User: The target is a bacterial Amphi-Trp domain-containing protein: MEKGREFEHRSLQDGNSIGGYLRALADGFERGELTFKGNGSSLTLNPGSLLEFTLRVESVGDHRRLVLTTEWSERSTTPAPDDLRIGQ

The starting nanobody, numbered sequentially, is: QVQLVESGGGLVQPGGSLRLSCAASGSTFRYTLRGWYRQAPGKQRELVAHISSLGYITYADSVKGRFTISRDNAKNTVYLQMNSLKPEDTAVYYCNENSFGEEPGTIYLPGEYQSWGQGTQVTVSS

Predicted structure:
Amino acid sequence: MEKGREFEHRSLQDGNSIGGYLRALADGFERGELTFKGNGSSLTLNPGSLLEFTLRVESVGDHRRLVLTTEWSERSTTPAPDDLRIGQ
Amino acid sequence: QVQLVESGGGLVQPGGSLRLSCAASGSTFRYTLRGWYRQAPGKQRELVAHISSLGYITYADSVKGRFTISRDNAKNTVYLQMNSLKPEDTAVYYCNENSFGEEPGTIYLPGEYQSWGQGTQVTVSS
């Protein structure tokens, strides 16, 4: 049964608050460990040596959007098995 | 668990000054935003000022130029110097701390790791 595999949050925050969360996030990337806590649960991620990074900035009319995406495989932080798993 | 203790409220005449203090205990947070909110009778609680662990400050427009927030990290204390006080500044002033994380690599969901003081009354009246 899948549980606690996704953290999502939506709120209104000022720049000082956003800066605080981004600094905490930055320290996690530099350390190679991201632990998200909230709603009585916790999710730990271990980014690999290289991550796919996408930055998208949009400005349409009076609306502005900034989106940052990072993606990686957790297998890149652990040597992939070379053996046939089924034939073991 | 963070505990916040306010002091320094009271009764003052218009044009007067007060200095609020908020001492925190149990805090090991390096990723904090501390500040002051106020709530007048019949009104919603509103931000007055807050300061980050790196010293970045936000003031409500209604208090800019009159109020100054500061932080003494050695004493784990945040201050609000209130000058040129007006009757509309009358409210209960609450110390607040929002934590963004605790140790490197920990990220808290917004709003879930907050602490509030019990409040201190500021009354500005002739």

All structures and binding changes here are computed predictions, not observations.

In the binder, Y31 contacts target A24 and hydrogen-bonds D27, Y56 makes a backbone hydrogen bond to target N16, and F100 covers target S17, G20 and Y21. L109 touches target F7 and G38 and pairs backbones with K37. How does Y31→F/Y56→K/F100→G/L109→P alter the interaction?

Model: The predicted interaction is greatly diminished, with no reliable pose. Proline lacks the amide hydrogen for backbone pairing and glycine removes an aromatic surface, so several losses may combine.

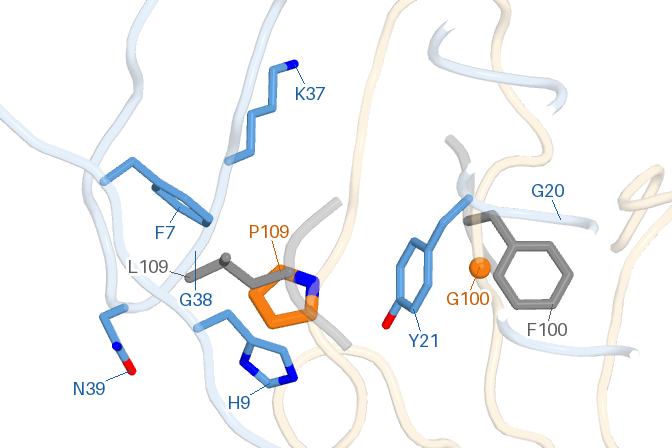
L109→P and F100→G near target F7, Y21 and K37, with old side chains gray, new ones orange and target residues blue. Dashes in these pictures mark polar contacts in a single prediction; the discussion ignores those that don't recur across predictions.

User: Binder S52 grazes target N16 and R23, and L54 contacts R23. G105 pairs backbones with target T35, and I107 with T35 and K37 while nestling among A24, L25, L34 and F36. Is S52→G/L54→Y/G105→N/I107→D better, worse or the same?

Model: Far worse, by prediction, and its placement is uncertain. Burying aspartate among hydrophobic residues is a plausible cause, though not isolated.

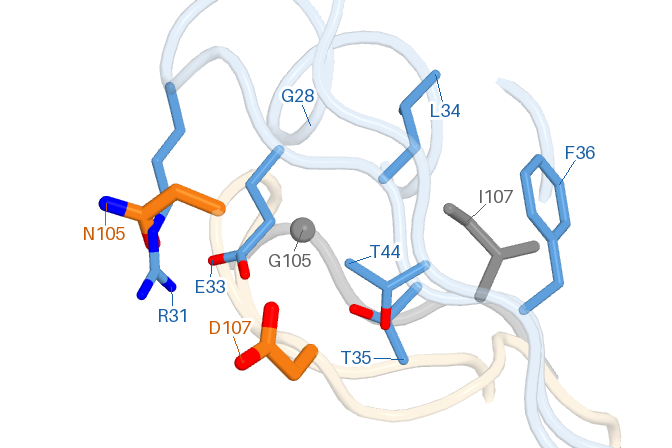
I107→D and G105→N overlaid on the lead's pose, near target L34, T35 and F36.

User: Binder L33 rests against target S17. Is L33→V neutral?

Model: No, it is predicted to be detrimental. No dependable pose emerges, but valine may be too short to reach the target helix.

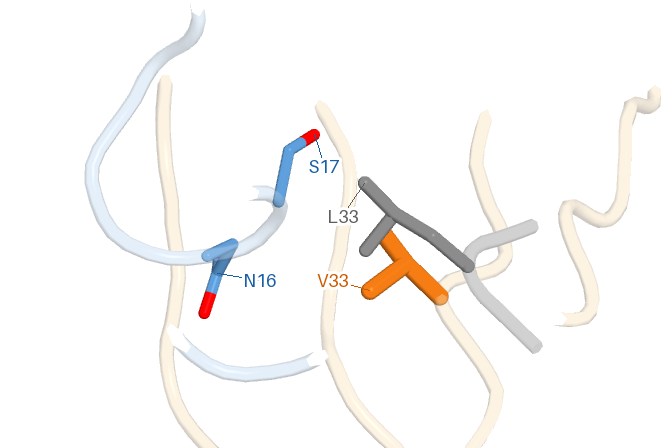
L33→V beside target N16 and S17.

User: Binder P104 makes a backbone hydrogen bond to target R31. Is Y31→V/P104→L/I107→N/L109→R, which also replaces three residues already described, worth pursuing?

Model: No, it is expected to bind far worse, and the complex is unresolved. Polar side chains at 107 and 109 probably suit their hydrophobic surroundings poorly.

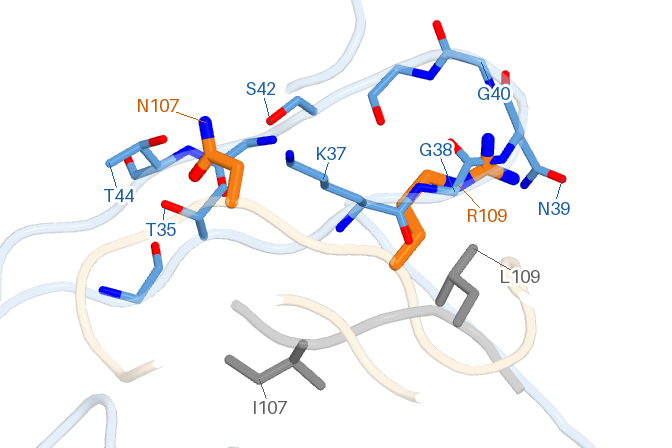
I107→N and L109→R overlaid on the lead's pose, near target L34, T35 and K37.

User: Binder L54 and Y56 meet target R23 and N16, G111 brushes target Y21, and Y113 leans on target K37. What does L54→G/Y56→S/G111→R/Y113→L do?

Model: It sharply weakens predicted binding, leaving no credible pose. Three side chains shrink while a glycine gains bulk and charge; any could be responsible.

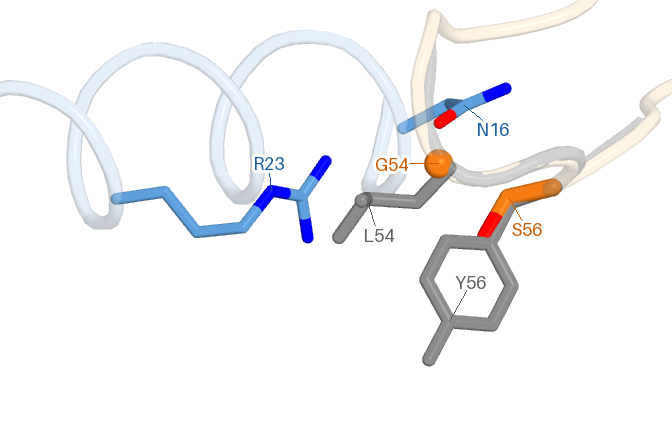
Y56→S and L54→G overlaid on the lead's pose, near target N16 and R23.

User: How does L109→F alone, at the binder's contact with target F7 and G38, compare with the current lead?

Model: It is predicted to be worse, with an uncertain pose. Phenylalanine is also hydrophobic, so size or shape seems to matter here.

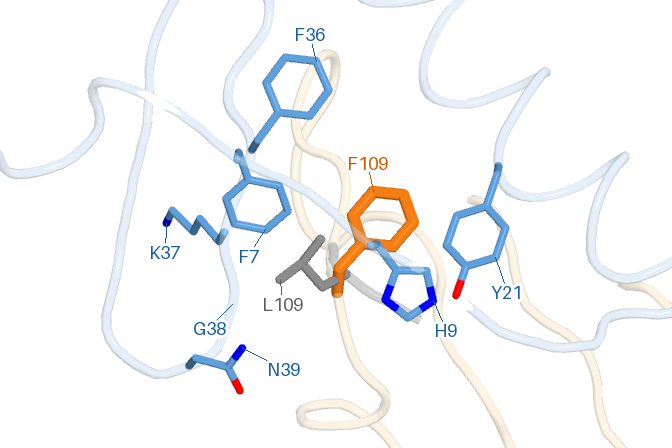
L109→F among target F7, H9, F36 and K37.

User: Binder E112 touches target G38 and N39, hydrogen-bonding the latter's backbone. Is Y31→F/L109→I/E112→G/Y113→G, which also alters contacts with target D27, F7 and K37, neutral?

Model: No, the computed loss is large, and the binder cannot be placed reliably. Losing the Y31 hydroxyl and two CDR3 side chains may strip away too much.

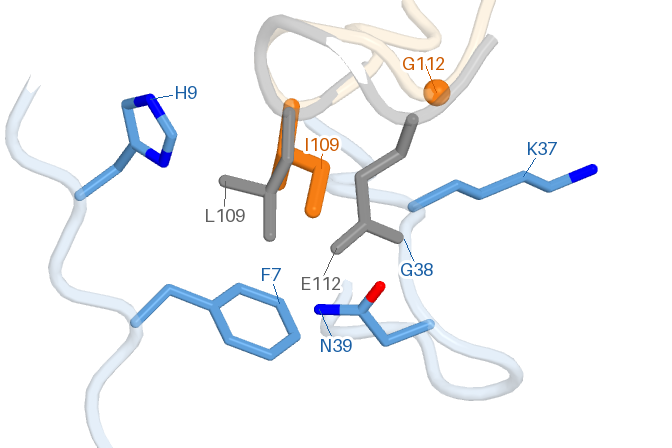
L109→I and E112→G near target F7, G38 and N39.

User: Binder L54 contacts target R23, N98 hydrogen-bonds target Y21, and T106 and Y108 flank target K37. Is L54→D/N98→Q/T106→H/Y108→N worth pursuing?

Model: Yes, it is predicted to bind better and becomes the current lead. D54 forms a salt bridge with target R23, Q98 keeps the Y21 bond, and H106 touches T35 and K37, while N108 only skims Y21 and K37. Binder G105 gains a backbone hydrogen bond to target D27. Charge pairing may help, but no mutation can be credited alone.

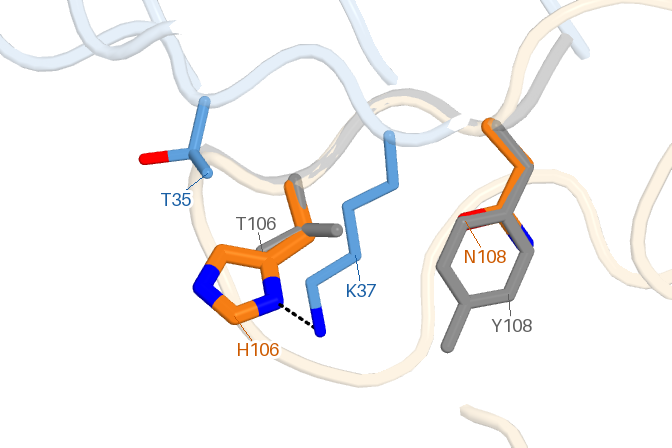
T106→H and Y108→N beside target T35 and K37.

User: Binder H106, N108 and L109 now all border target K37, and P110 lies against target H9 and Y21. How does H106→T/N108→D/L109→F/P110→G affect the interaction?

Model: The modelled interaction is diminished. T106 and D108 contact target K37, F109 keeps its backbone pairing while touching F7, H9 and Y21, and G110 makes only slight contact. Binder Y31 shifts toward target G20 and R23, I107 loses target L34, and E112 loses G38. Phenylalanine, unfavorable alone earlier, may displace the loop.

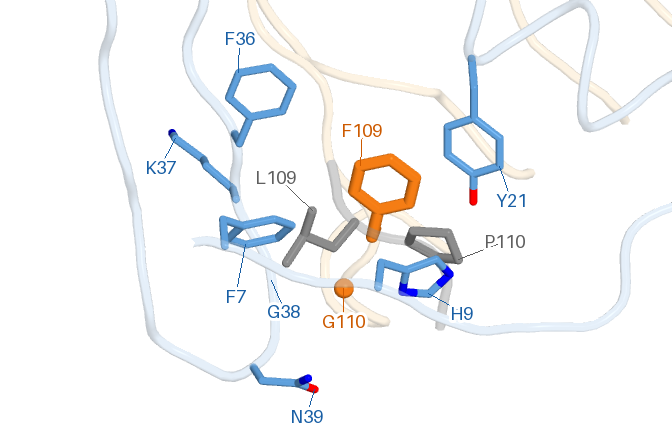
L109→F and P110→G near target F7, H9 and Y21.

User: Is D54→L/Q98→D/I107→V/L109→I, changing the binder's partners for target R23, Y21, L25 and F7, better, worse or the same?

Model: Much worse in the prediction, without a trustworthy pose. Removing the salt bridge and shortening the buried isoleucine could both contribute.

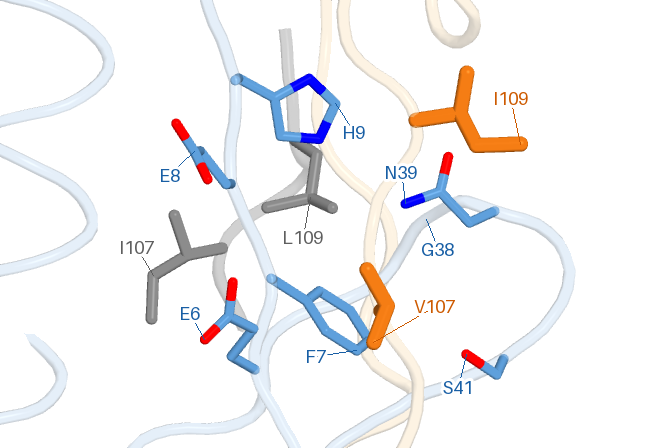
I107→V and L109→I overlaid on the lead's pose, near target F7, H9 and G38.

User: Binder G111 only grazes target Y21. Is G111→K neutral?

Model: No, it is predicted to be highly detrimental, with no settled pose. So slight a contact doesn't explain that. The loop may need glycine's flexibility or small size, consistent with the earlier variant containing G111→R.

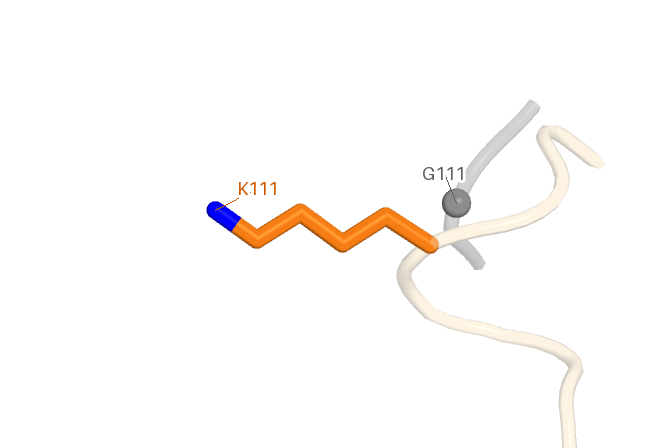
G111→K, with no target residue close enough to draw.

User: Binder S99 has no lasting target contact. Is S99→V worth pursuing?

Model: Not on this lead; predicted binding is about unchanged. Valine makes no steady contact either, and binder E112 loses its hydrogen bond to target N39.

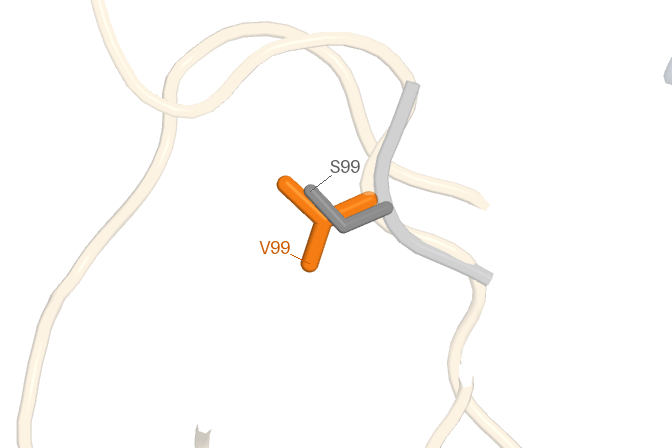
S99→V, with no target residue near enough to show.

User: Binder R30 forms a salt bridge with target D27, Y56 meets target N16 and R23, Q98 bonds target Y21, and L109 adjoins target F7. What does R30→P/Y56→D/Q98→H/L109→I do?

Model: It greatly reduces predicted binding, and the pose is undetermined. Proline removes a charge pair and may distort CDR1, but the causes cannot be separated.

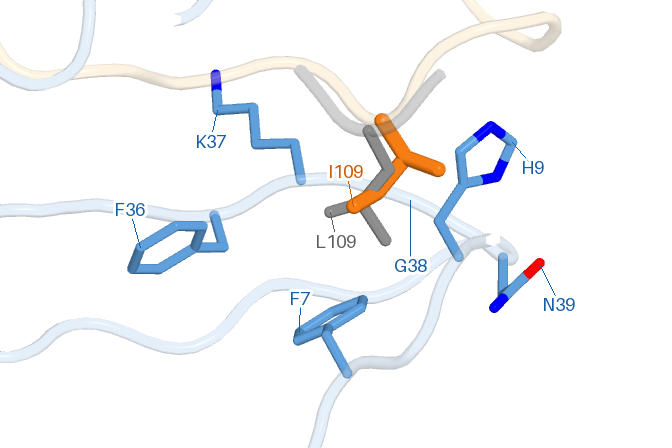
L109→I among target F7, H9, F36 and K37.

User: Binder L109 touches target F7, K37 and G38. How does L109→H compare with the current lead?

Model: It is computed to be far worse, with no convincing placement. A polar ring probably fits poorly in a hydrophobic spot that seems to prefer leucine's shape.

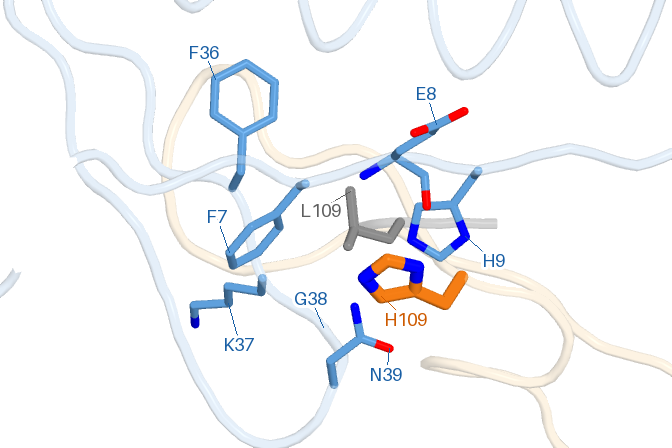
L109→H overlaid on the lead's pose, near target F7, H9 and F36.

User: Binder T28 and F29 lack steady target contacts, L33 touches target N16 and S17, and P110 meets target H9 and Y21. Is T28→I/F29→A/L33→I/P110→G neutral?

Model: No, it is predicted to be beneficial, and becomes the current lead. I28 and A29 make no steady contact, I33 retains target N16, and G110 makes a backbone hydrogen bond to H9. Binder L109 gains target F36, while it and E112 lose G38. Glycine may let the loop resettle, but it also appeared in a losing variant, so its contribution is uncertain.

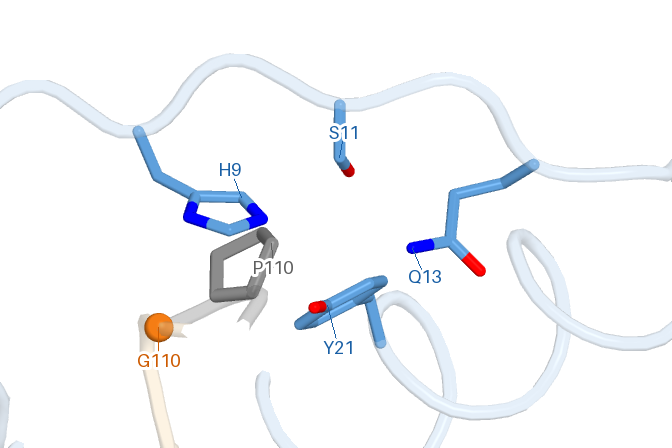
P110→G near target H9, Q13 and Y21.

User: Binder D54 pairs with target R23, Y56 meets N16 and R23, G110 bonds H9, and Y113 contacts K37. Is D54→W/Y56→W/G110→V/Y113→W worth pursuing?

Model: No, it is expected to bind worse. W54 spreads over target N16, G19, G20 and R23, hydrogen-bonding N16. W56 touches N16, V110 meets G38 and N39, and W113 covers K37 and G38. Binder L109 takes over hydrogen bonding to target H9, but the salt bridge disappears, as do bonds from binder T58 to N16 and E112 to N39. Added bulk apparently cannot repay those polar losses.

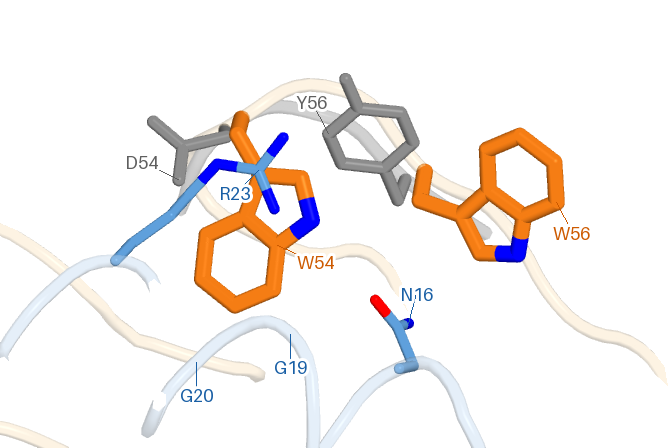
D54→W and Y56→W beside target N16, G20 and R23.

User: Binder Y31, Y56 and F100 line the target helix from N16 to D27, and I107 lies between it and target F36. How does Y31→W/Y56→R/F100→Y/I107→V change the interaction?

Model: Predicted binding falls steeply, and no pose is reliable. Arginine may repel target R23, and even conservative swaps could spoil a close fit.

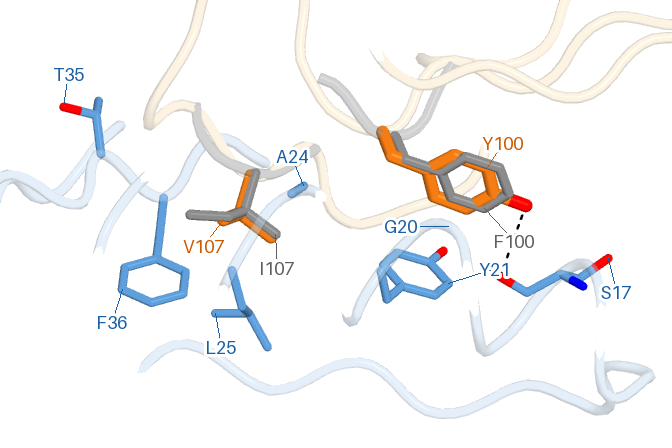
I107→V and F100→Y near target Y21, A24, L25 and F36.

User: Binder S99 still lacks a steady target contact. On the current lead, is S99→V better, worse or the same?

Model: Better, by prediction, so it is kept. V99 has no steady contact itself, but binder E102 gains a salt bridge with target K37. Valine may reshape CDR3 indirectly, and its earlier neutrality suggests the effect depends on the surrounding sequence.

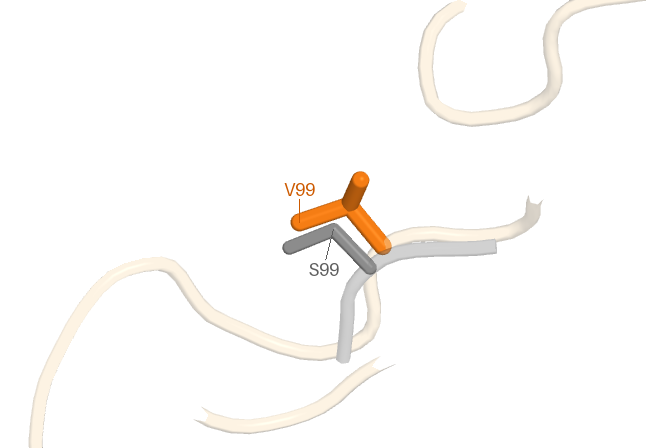
S99→V, with no target residue within drawing range.

User: Which design is best overall, and what does this target want?

Model: The best carries T28→I/F29→A/L33→I/L54→D/N98→Q/S99→V/T106→H/Y108→N/P110→G: QVQLVESGGGLVQPGGSLRLSCAASGSIARYTIRGWYRQAPGKQRELVAHISSDGYITYADSVKGRFTISRDNAKNTVYLQMNSLKPEDTAVYYCNEQVFGEEPGHINLGGEYQSWGQGTQVTVSS

It is predicted to bind far better than the start, with moderate confidence in the interface.

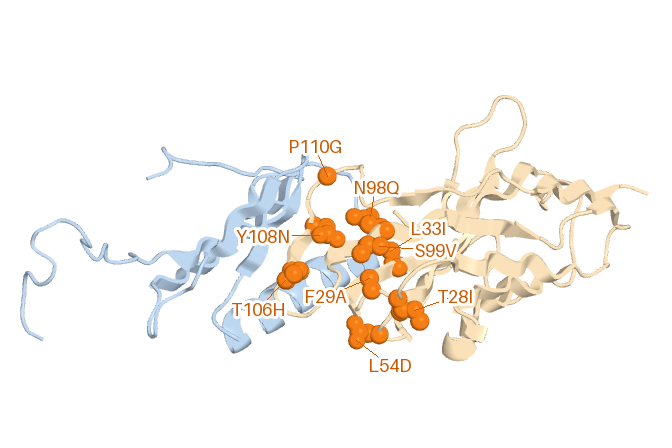
The final complex, target pale blue and binder pale orange, with changed side chains as orange spheres.

The predictions favor a CDR3 that pairs backbones with target T35 and K37 through G105, I107 and L109. Binder I107 fills the hydrophobic patch of target A24, L25, L34 and F36, and leucine is preferred at 109.

Along the target helix, they favor aromatic Y31 and F100, an acid at 54 facing target R23, an amide at 98 for target Y21, and leucine or isoleucine at 33. Binder H106, E102 and Y113 surround target K37, while H50, Y56, T58, G110 and E112 add hydrogen bonds. Many of these preferences rest on combined mutations.

The predictions most directly disfavor phenylalanine or histidine at 109, valine at 33 and lysine in place of G111. More tentatively, they argue against polar residues at 107 and against trading the R23 salt bridge for bulk.